The surface that this nanobody covered on the regulatory protein Spx from Rhodobacterales was a patchwork of loops and helices. On one side lay a loop with two opposite charges and a proline. Beside it, helices presented glutamines and threonines among small hydrophobic side chains, with a tyrosine close by. All the structures and binding outcomes described here were computed predictions, and none was measured in an experiment.

The target sequence was: MKLYGLKTCDTCRKALTNLKNLGFDVEFVDIRADPLPQADLERFAEAFGDDLLNRRSTTWRGLSEDQRQMPPVQLVATYPAVMKRPVIERGDQLYLGWSSQVQARIT

The starting nanobody, numbered sequentially along its chain, was: QLQLVESGGGLVQAGGSMRLSCAASGSSGYYSEGWHRQAPGKQRELVAAILGSGADYDDSVKGRFTISRDNTKNTVYLQMNSLKVEDTAVYYCARYDFSSSSYSLYWGQGTQVTVSS

Predicted complex (target, then binder):
Amino acid sequence: MKLYGLKTCDTCRKALTNLKNLGFDVEFVDIRADPLPQADLERFAEAFGDDLLNRRSTTWRGLSEDQRQMPPVQLVATYPAVMKRPVIERGDQLYLGWSSQVQARIT
Amino acid sequence: QLQLVESGGGLVQAGGSMRLSCAASGSSGYYSEGWHRQAPGKQRELVAAILGSGADYDDSVKGRFTISRDNTKNTVYLQMNSLKVEDTAVYYCARYDFSSSSYSLYWGQGTQVTVSS
């Protein structure tokens, strides 16, 4: 199981702790340490489309109108902080965020 | 084969300024560019990124660092002002190439920046 997020993200830390306490072997992937590989960017964009973008982030609010219209892959590759987090991978399944619905589907 | 070469690093006193350069050899295209840094014993972190006309910065460098691009020289810069000892790191430029259906990530070899008190 992989959890993609930021070290400074409270929701990511809560999700990571909860999943480990439930006995999952969870790898934390810091998306700001290195740019995401092309394969991951494409899988996430295919699974979530425009929902992948965190329009509430400070980074998003600082983008120009032209930049906000760019493909999600290019935005997330360049500005990791615009990606909604966590993204959780379990086998072939991808989950976005840590809502009660996501928690029920994983656990 | 795209090659990235960083230059401009070295020793500087706290409060000083330094400009890093990253020259790319190879064809131009549609790219995003970023500067990352790695301090001793720490994980690499994104410092600044640019795509098109827009730039974003890590909170720790906002107002002090500026990323810019000179398309005629195929070069990206990092202007670092009001340097702090905490800015001591190896600085890497990176380029994410969006010109093909196969998105490629390229790294430079890094340049050392040492800020003395």
């Amino acid at each position: 199981m992989k959890l993609y997020g930021l070290k400074t993200c409270d929701t990511c830390r809560k999700a990571l702790t909860n999943l480990k306490n439930l006995g999952f072997d969870v790898e934390f992937v810091d998306i700001r340490a290195d740019p995401l590989p092309q394969a991951d960017l494409e899988r996430f964009a295919e699974a979530f489309g425009d929902d992948l973008l965190n329009r509430r982030s400070t980074t998003w609010r600082g983008l120009s109108e032209d930049q906000r219209q760019m493909p999600p892959v290019q935005l997330v590759a360049t500005y990791p902080a615009v990606m909604k987090r966590p993204v959780i991978e379990r086998g072939d399944q991808l989950y976005l965020g840590w809502s009660s619905q996501v928690q029920a589907r994983i656990t | 084969q795209l090659q990235l070469v960083e230059s401009g690093g070295g020793l500087v006193q706290a409060g000083g300024s330094m400009r890093l350069s990253c020259a790319a050899s190879g064809s131009s295209g549609y790219y995003s560019e970023g500067w990352h840094r790695q301090a001793p014993g720490k994980q690499r972190e994104l410092v600044a990124a640019i795509l098109g006309s827009g730039a974003d910065y890590d909170d720790s460098v906002k107002g002090r660092f500026t990323i810019s691009r000179d398309n005629t020289k195929n070069t990206v810069y990092l202007q670092m002002n009001s340097l702090k000892v905490e800015d001591t790191a190896v600085y890497y430029c990176a380029r994410y190439d969006f010109s093909s259906s196969s998105y490629s990530l390229y790294w430079g070899q890094g340049t050392q920046v040492t800020v003395s008190s």

In the starting model, the binder's framework lay over the charged loop, its Arg44 pairing with target Asp34 and its His36 and Trp107 resting on target Pro35. CDR2 gathered around target Tyr79 and reached Thr59 and Arg32. CDR1 met target Gln74 and Thr78, while CDR3 spanned target Pro35, Gln38, Gln74 and Ala77. Each mutant was made from the best design so far, the parent sequence.

Serine 100 to glycine, when placed in the parent sequence, left predicted binding about where it was. Neither residue made a steady contact from this CDR3 position. Elsewhere, binder Tyr103 picked up target Leu41 and binder Leu46 lost a hydrogen bond to target Arg32, perhaps an even trade. The serine stayed.

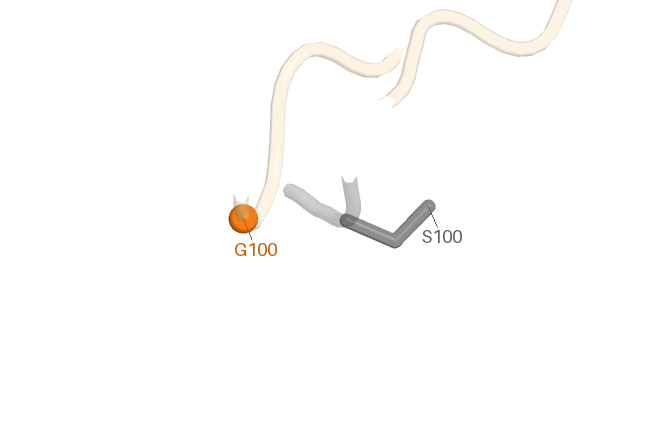
Serine 100 to glycine, with the old side chain gray and the new residue orange; target residues, blue in these close-ups, are too distant to appear here. These views use one predicted model apiece and draw its polar contacts as dashes; a bond that most other predictions lack is treated as absent in the text.

When tyrosine 103 to serine was introduced, predicted binding weakened. This CDR3 tyrosine had lain against target Gln38 and shared a backbone hydrogen bond with it. The mutant could not be placed reliably, so the loss of the ring's packing was only a plausible explanation.

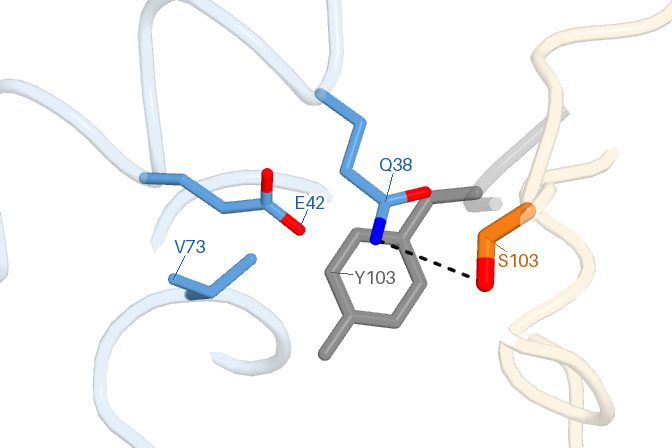
Tyrosine 103 to serine, with target Gln38, Glu42 and Val73.

In the modelled complex, the tyrosine 103 to arginine mutant bound far less favorably than the parent. Again no dependable pose emerged. Arginine is large but flexible and charged, which suggested that bulk alone could not replace the ring beside target Gln38.

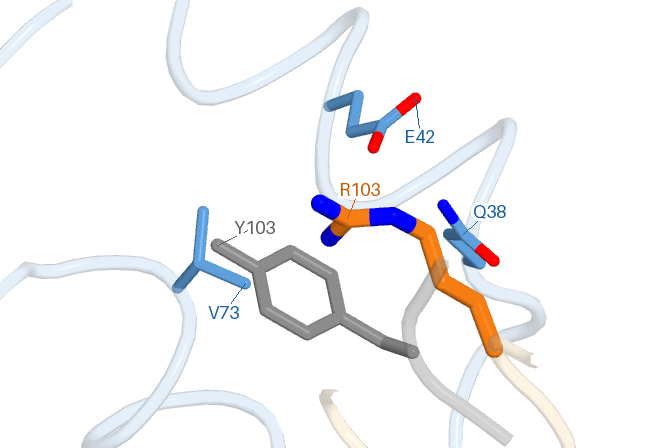
Tyrosine 103 to arginine, overlaid on the parent's pose, with target Gln38, Glu42 and Val73.

Taken together, aspartate 56 to threonine and tyrosine 96 to proline appeared to disfavor predicted binding strongly. In CDR2, Asp56 had hydrogen-bonded to target Thr59 and leaned on Tyr79, while Tyr96 in CDR3 had covered target Pro35. Proline removes both a ring and a backbone amide hydrogen and might have distorted the base of CDR3, but the pose was uncertain and neither substitution was tested alone.

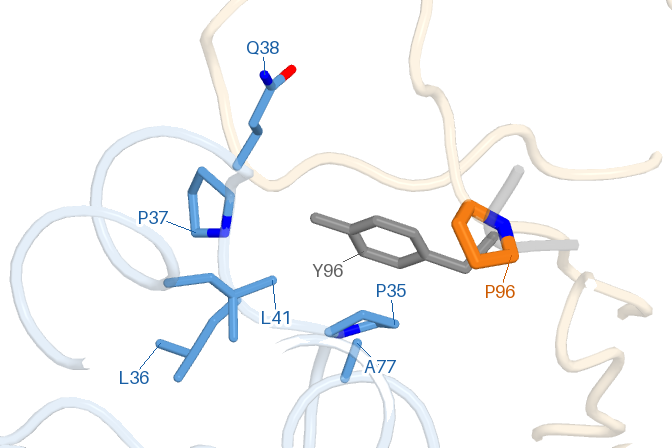
Tyrosine 96 to proline, overlaid on the parent's pose, with target residues including Pro35, Gln38 and Ala77.

Tyrosine 30 to isoleucine and glycine 54 to histidine, placed together in the parent, shifted predicted binding favorably. In CDR1, the isoleucine gave up the tyrosine's hydrogen bond to target Gln74 and only grazed that residue and Met70. In CDR2, the histidine kept the glycine's backbone hydrogen bond to target Tyr79, added bonds to the main chain of target Thr59 and Gly62, and nestled against Gly62, Leu63 and Tyr79. A polar ring filling that space seemed the likelier source of the gain, though the two changes were never separated. This mutant became the parent sequence.

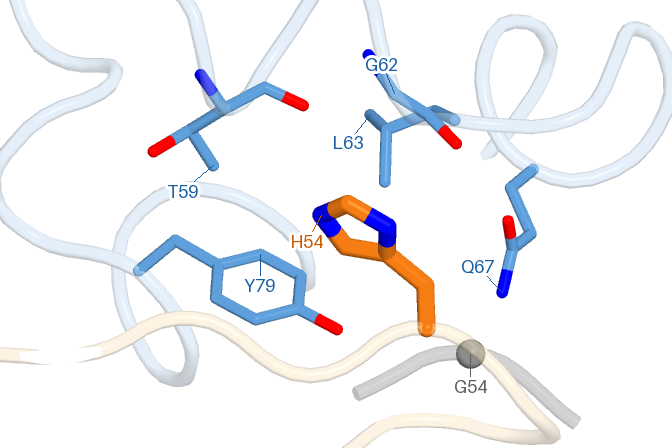
Glycine 54 to histidine, with target Thr59, Gly62, Leu63, Gln67 and Tyr79.

When serine 104 to threonine was introduced, predicted binding improved. Neither residue held a steady contact, but the neighboring binder Tyr103 now packed against and hydrogen-bonded to target Gln74, and binder Trp107 reached target Asp34. Threonine's branched side chain restricts the backbone, so it may have acted by adjusting the shape of CDR3. It was carried forward.

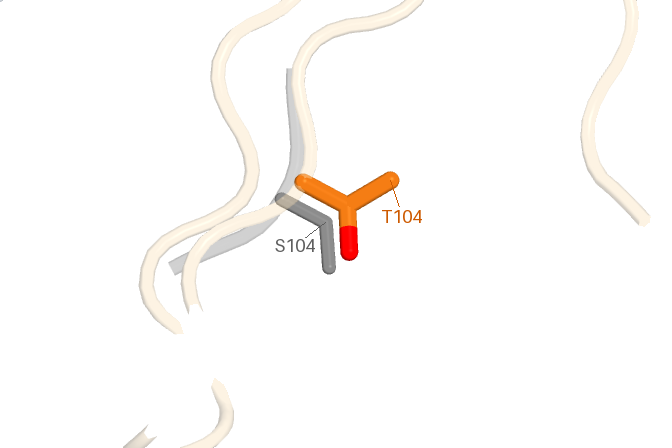
Serine 104 to threonine, with no target residue near enough to draw.

The isoleucine 50 to leucine mutant was computed to bind far less favorably than its parent. This CDR2 isoleucine had only brushed target Thr78 and Tyr79, and leucine brushed Tyr79 alone. Farther off, binder Glu45 lost a salt bridge to target Arg32, and binder Tyr103 lost its bond to target Gln74. The local contacts hardly explained so large a drop; the altered branching may have disturbed the support beneath CDR2.

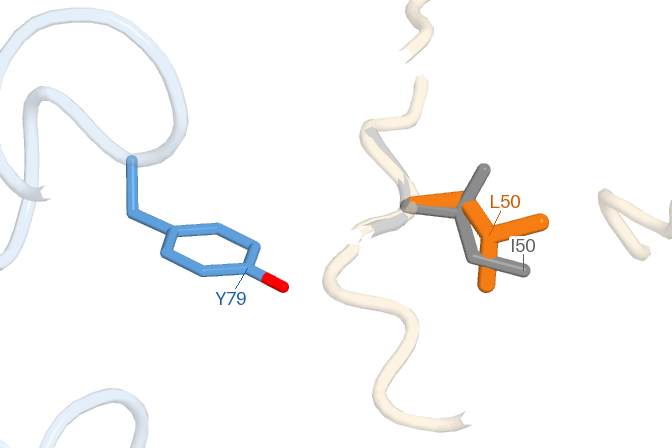
Isoleucine 50 to leucine, with target Tyr79.

Taken on its own, serine 101 to glycine appeared neutral for predicted binding. The CDR3 serine's backbone hydrogen bond to target Gln38 gave way to a glancing approach to Gln74. Gains and losses elsewhere seemed to cancel: binder Arg44 added a main-chain bond to target Asp34, for example, while binder Tyr96 left target Pro35. The substitution was not kept.

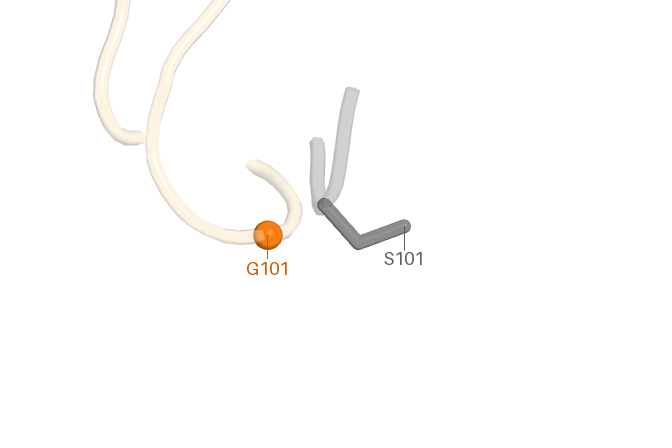
Serine 101 to glycine, with no target residue within drawing range.

Isoleucine 50 to valine and phenylalanine 98 to histidine, placed in the parent together, shifted predicted binding sharply for the worse. Valine skimmed target Thr78 and Tyr79 much as isoleucine had. In CDR3, the phenylalanine had rested on target Gln74 and Ala77, whereas the smaller, more polar histidine lay against Met70 and Gln74. Binder Ser101 also lost its bond to target Gln38. Either substitution could have been responsible, particularly since position 50 had already proved sensitive.

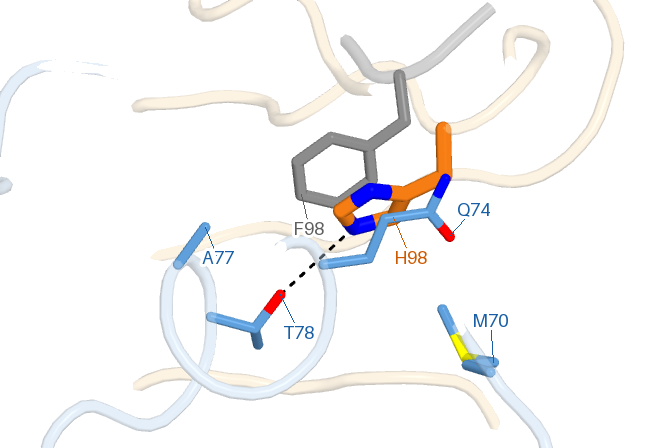
Phenylalanine 98 to histidine, with target Met70, Gln74, Ala77 and Thr78.

When serine 100 to glycine was introduced again, now alongside Ile30, His54 and Thr104, predicted binding improved. Where serine had made no lasting contact, glycine formed a backbone hydrogen bond to target Gln74. Binder Tyr96 bonded to the main chain of target Ala77 and binder Leu51 packed against target Gln67, although some contacts with target Arg32 and Thr78 were lost. Glycine allows turns that other residues resist, and that freedom apparently paid off only after the intervening substitutions. This mutant became the parent sequence.

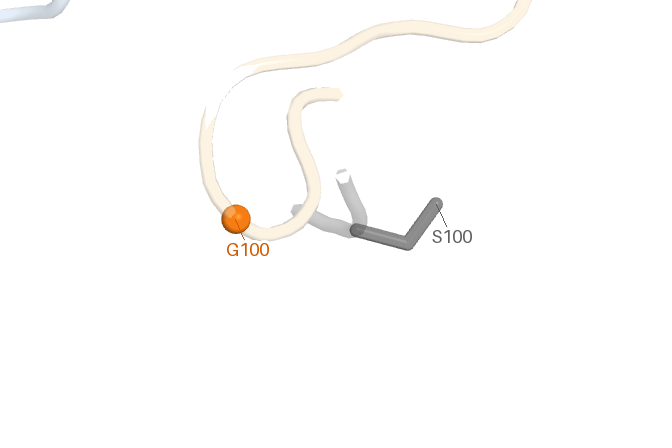
Serine 100 to glycine, with the earlier binder overlaid on the new pose and no target residue close enough to show.

In the modelled complex, the serine 32 to glycine mutant bound far less favorably than the parent. This CDR1 serine had both hydrogen-bonded to and packed against target Thr78, which glycine scarcely reached. Losing the hydroxyl probably removed an anchor, since binder His54 and Tyr96 also lost bonds to the target's main chain.

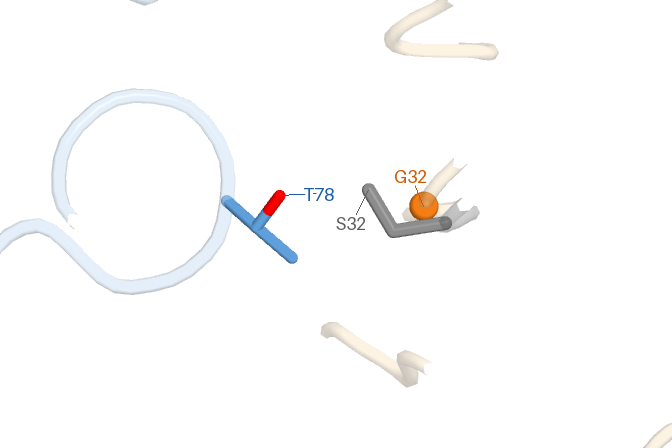
Serine 32 to glycine, with target Thr78.

By itself, serine 32 to tyrosine appeared to disfavor predicted binding severely. The mutant had no trustworthy pose from which to read contacts. Tyrosine carries its hydroxyl at the far end of a large ring, and presumably could not fit where serine had met target Thr78.

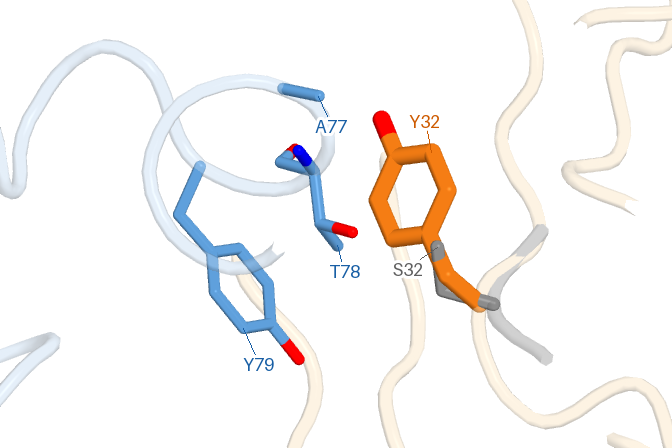
Serine 32 to tyrosine, overlaid on the parent's pose, with target Ala77, Thr78 and Tyr79.

Tyrosine 103 to asparagine, when placed in the parent, made predicted binding much less favorable. By now the tyrosine was bedded against target Gln38, Leu41, Val73 and Ala77. Asparagine still touched and hydrogen-bonded to Gln38 but missed the hydrophobic residues, which suggested that a polar contact could not make up for leaving them.

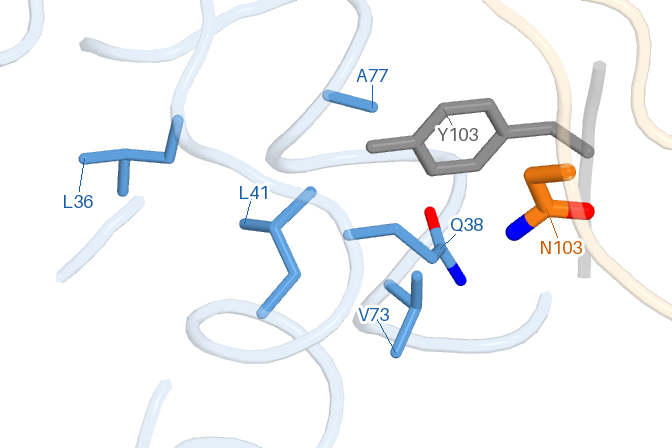
Tyrosine 103 to asparagine, with target Leu36, Gln38, Leu41, Val73 and Ala77.

When phenylalanine 98 to tryptophan was introduced, predicted binding was greatly weakened. In this parent the phenylalanine lay on target Met70 and Gln74, and the larger ring settled on Gln74 and Ala77 instead. Despite some new contacts elsewhere, binder Leu51 left target Gln67, and binder His54 and Tyr96 each lost a bond to the target's main chain. The extra bulk may have nudged the interface out of register.

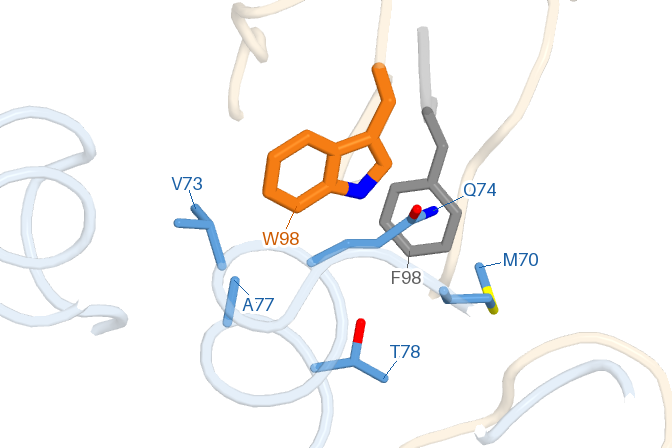
Phenylalanine 98 to tryptophan, with target Met70, Val73, Gln74, Ala77 and Thr78.

The mutant combining alanine 49 to valine with aspartate 58 to glutamine was computed to bind less favorably than the parent. Both sites lay in CDR2. Valine kept alanine's contact with target Tyr79 and added Thr78, but the neutral glutamine forfeited the salt bridge to target Arg32 and found no steady partner. The lost charge pair was the more obvious suspect, though it was not isolated.

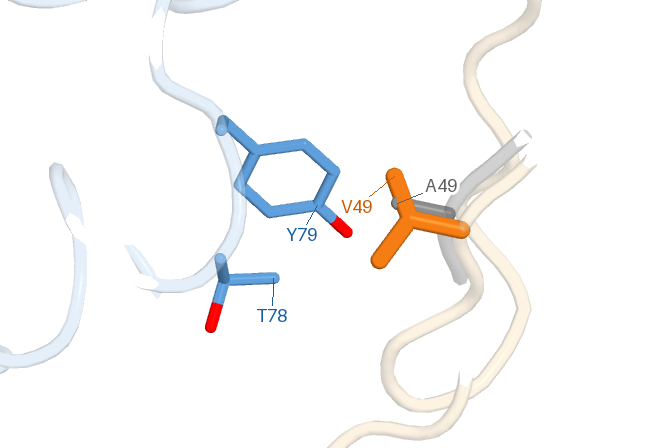
Alanine 49 to valine, with target Thr78 and Tyr79.

Taken on its own, tyrosine 103 to valine appeared to disfavor predicted binding heavily. Valine reached only target Val73, giving up the tyrosine's contacts with Gln38, Leu41 and Ala77. Hydrophobic character seemed insufficient without the length and breadth of the ring.

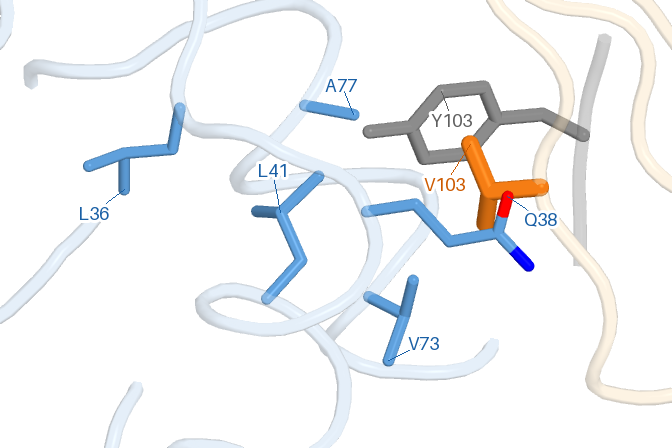
Tyrosine 103 to valine, with target Leu36, Gln38, Leu41, Val73 and Ala77.

Tyrosine 57 to glutamine, when placed in the parent, left predicted binding essentially unchanged. This CDR2 tyrosine had only skirted target Arg32, and glutamine made no steady contact, so there was probably little to lose. Added packing by binder Ala49 on target Thr78 and binder Asp58 on target Arg32 brought no clear benefit, and the tyrosine stayed.

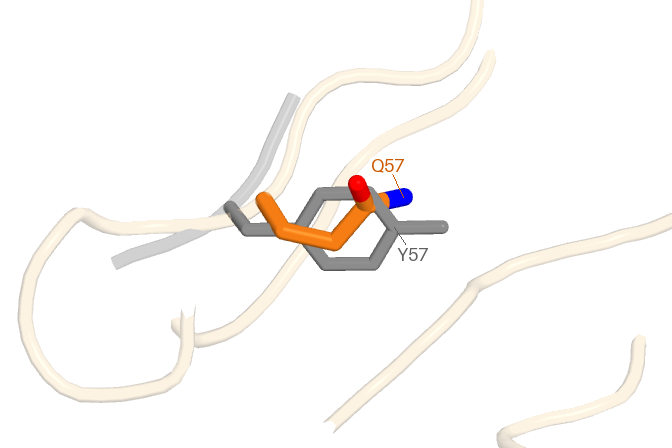
Tyrosine 57 to glutamine, with no target residue near enough to appear.

The best design therefore carried tyrosine 30 to isoleucine, glycine 54 to histidine, serine 100 to glycine and serine 104 to threonine. It was predicted to bind far better than the starting nanobody, and its interface was modelled with confidence.

Its sequence was: QLQLVESGGGLVQAGGSMRLSCAASGSSGIYSEGWHRQAPGKQRELVAAILGSHADYDDSVKGRFTISRDNTKNTVYLQMNSLKVEDTAVYYCARYDFSGSSYTLYWGQGTQVTVSS

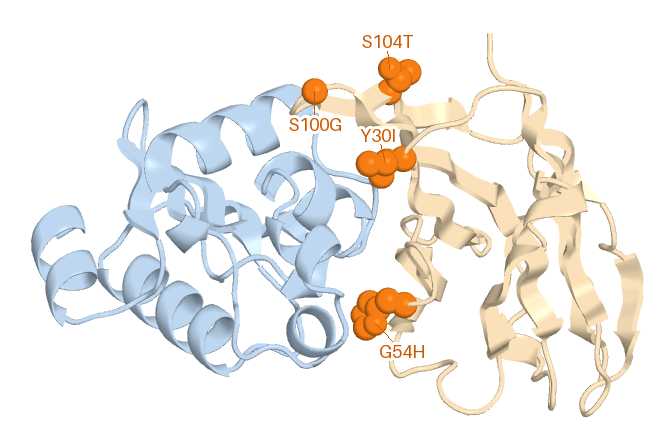
The whole final complex, with the target pale blue, the binder pale orange and the side chains that differ from the start as orange spheres.

Overall, the predictions favored a binder with a broad aromatic residue at 103, covering target Gln38, Leu41, Val73 and Ala77, and a small hydroxyl at 32 to meet target Thr78. Phenylalanine suited position 98, against target Met70 and Gln74. Around target Tyr79, the favored design placed Leu51 and a hydrogen-bonding histidine at 54, the latter tested only together with Ile30. Its Asp56 and Asp58 answered target Arg32, its Arg44 paired with target Asp34, and its His36, Leu105 and Trp107 enclosed target Pro35. In CDR3, threonine at 104 helped, as did glycine at 100 once the other substitutions were present, probably through loop shape.

The changes to avoid, by these predictions, were shortening or charging the binder's side chain at 103, removing or greatly enlarging the one at 32, enlarging the ring at 98, and even exchanging isoleucine for leucine at 50. Proline at 96 and the loss of either aspartate, at 56 or 58, also called for caution, although each was seen only in a double mutant.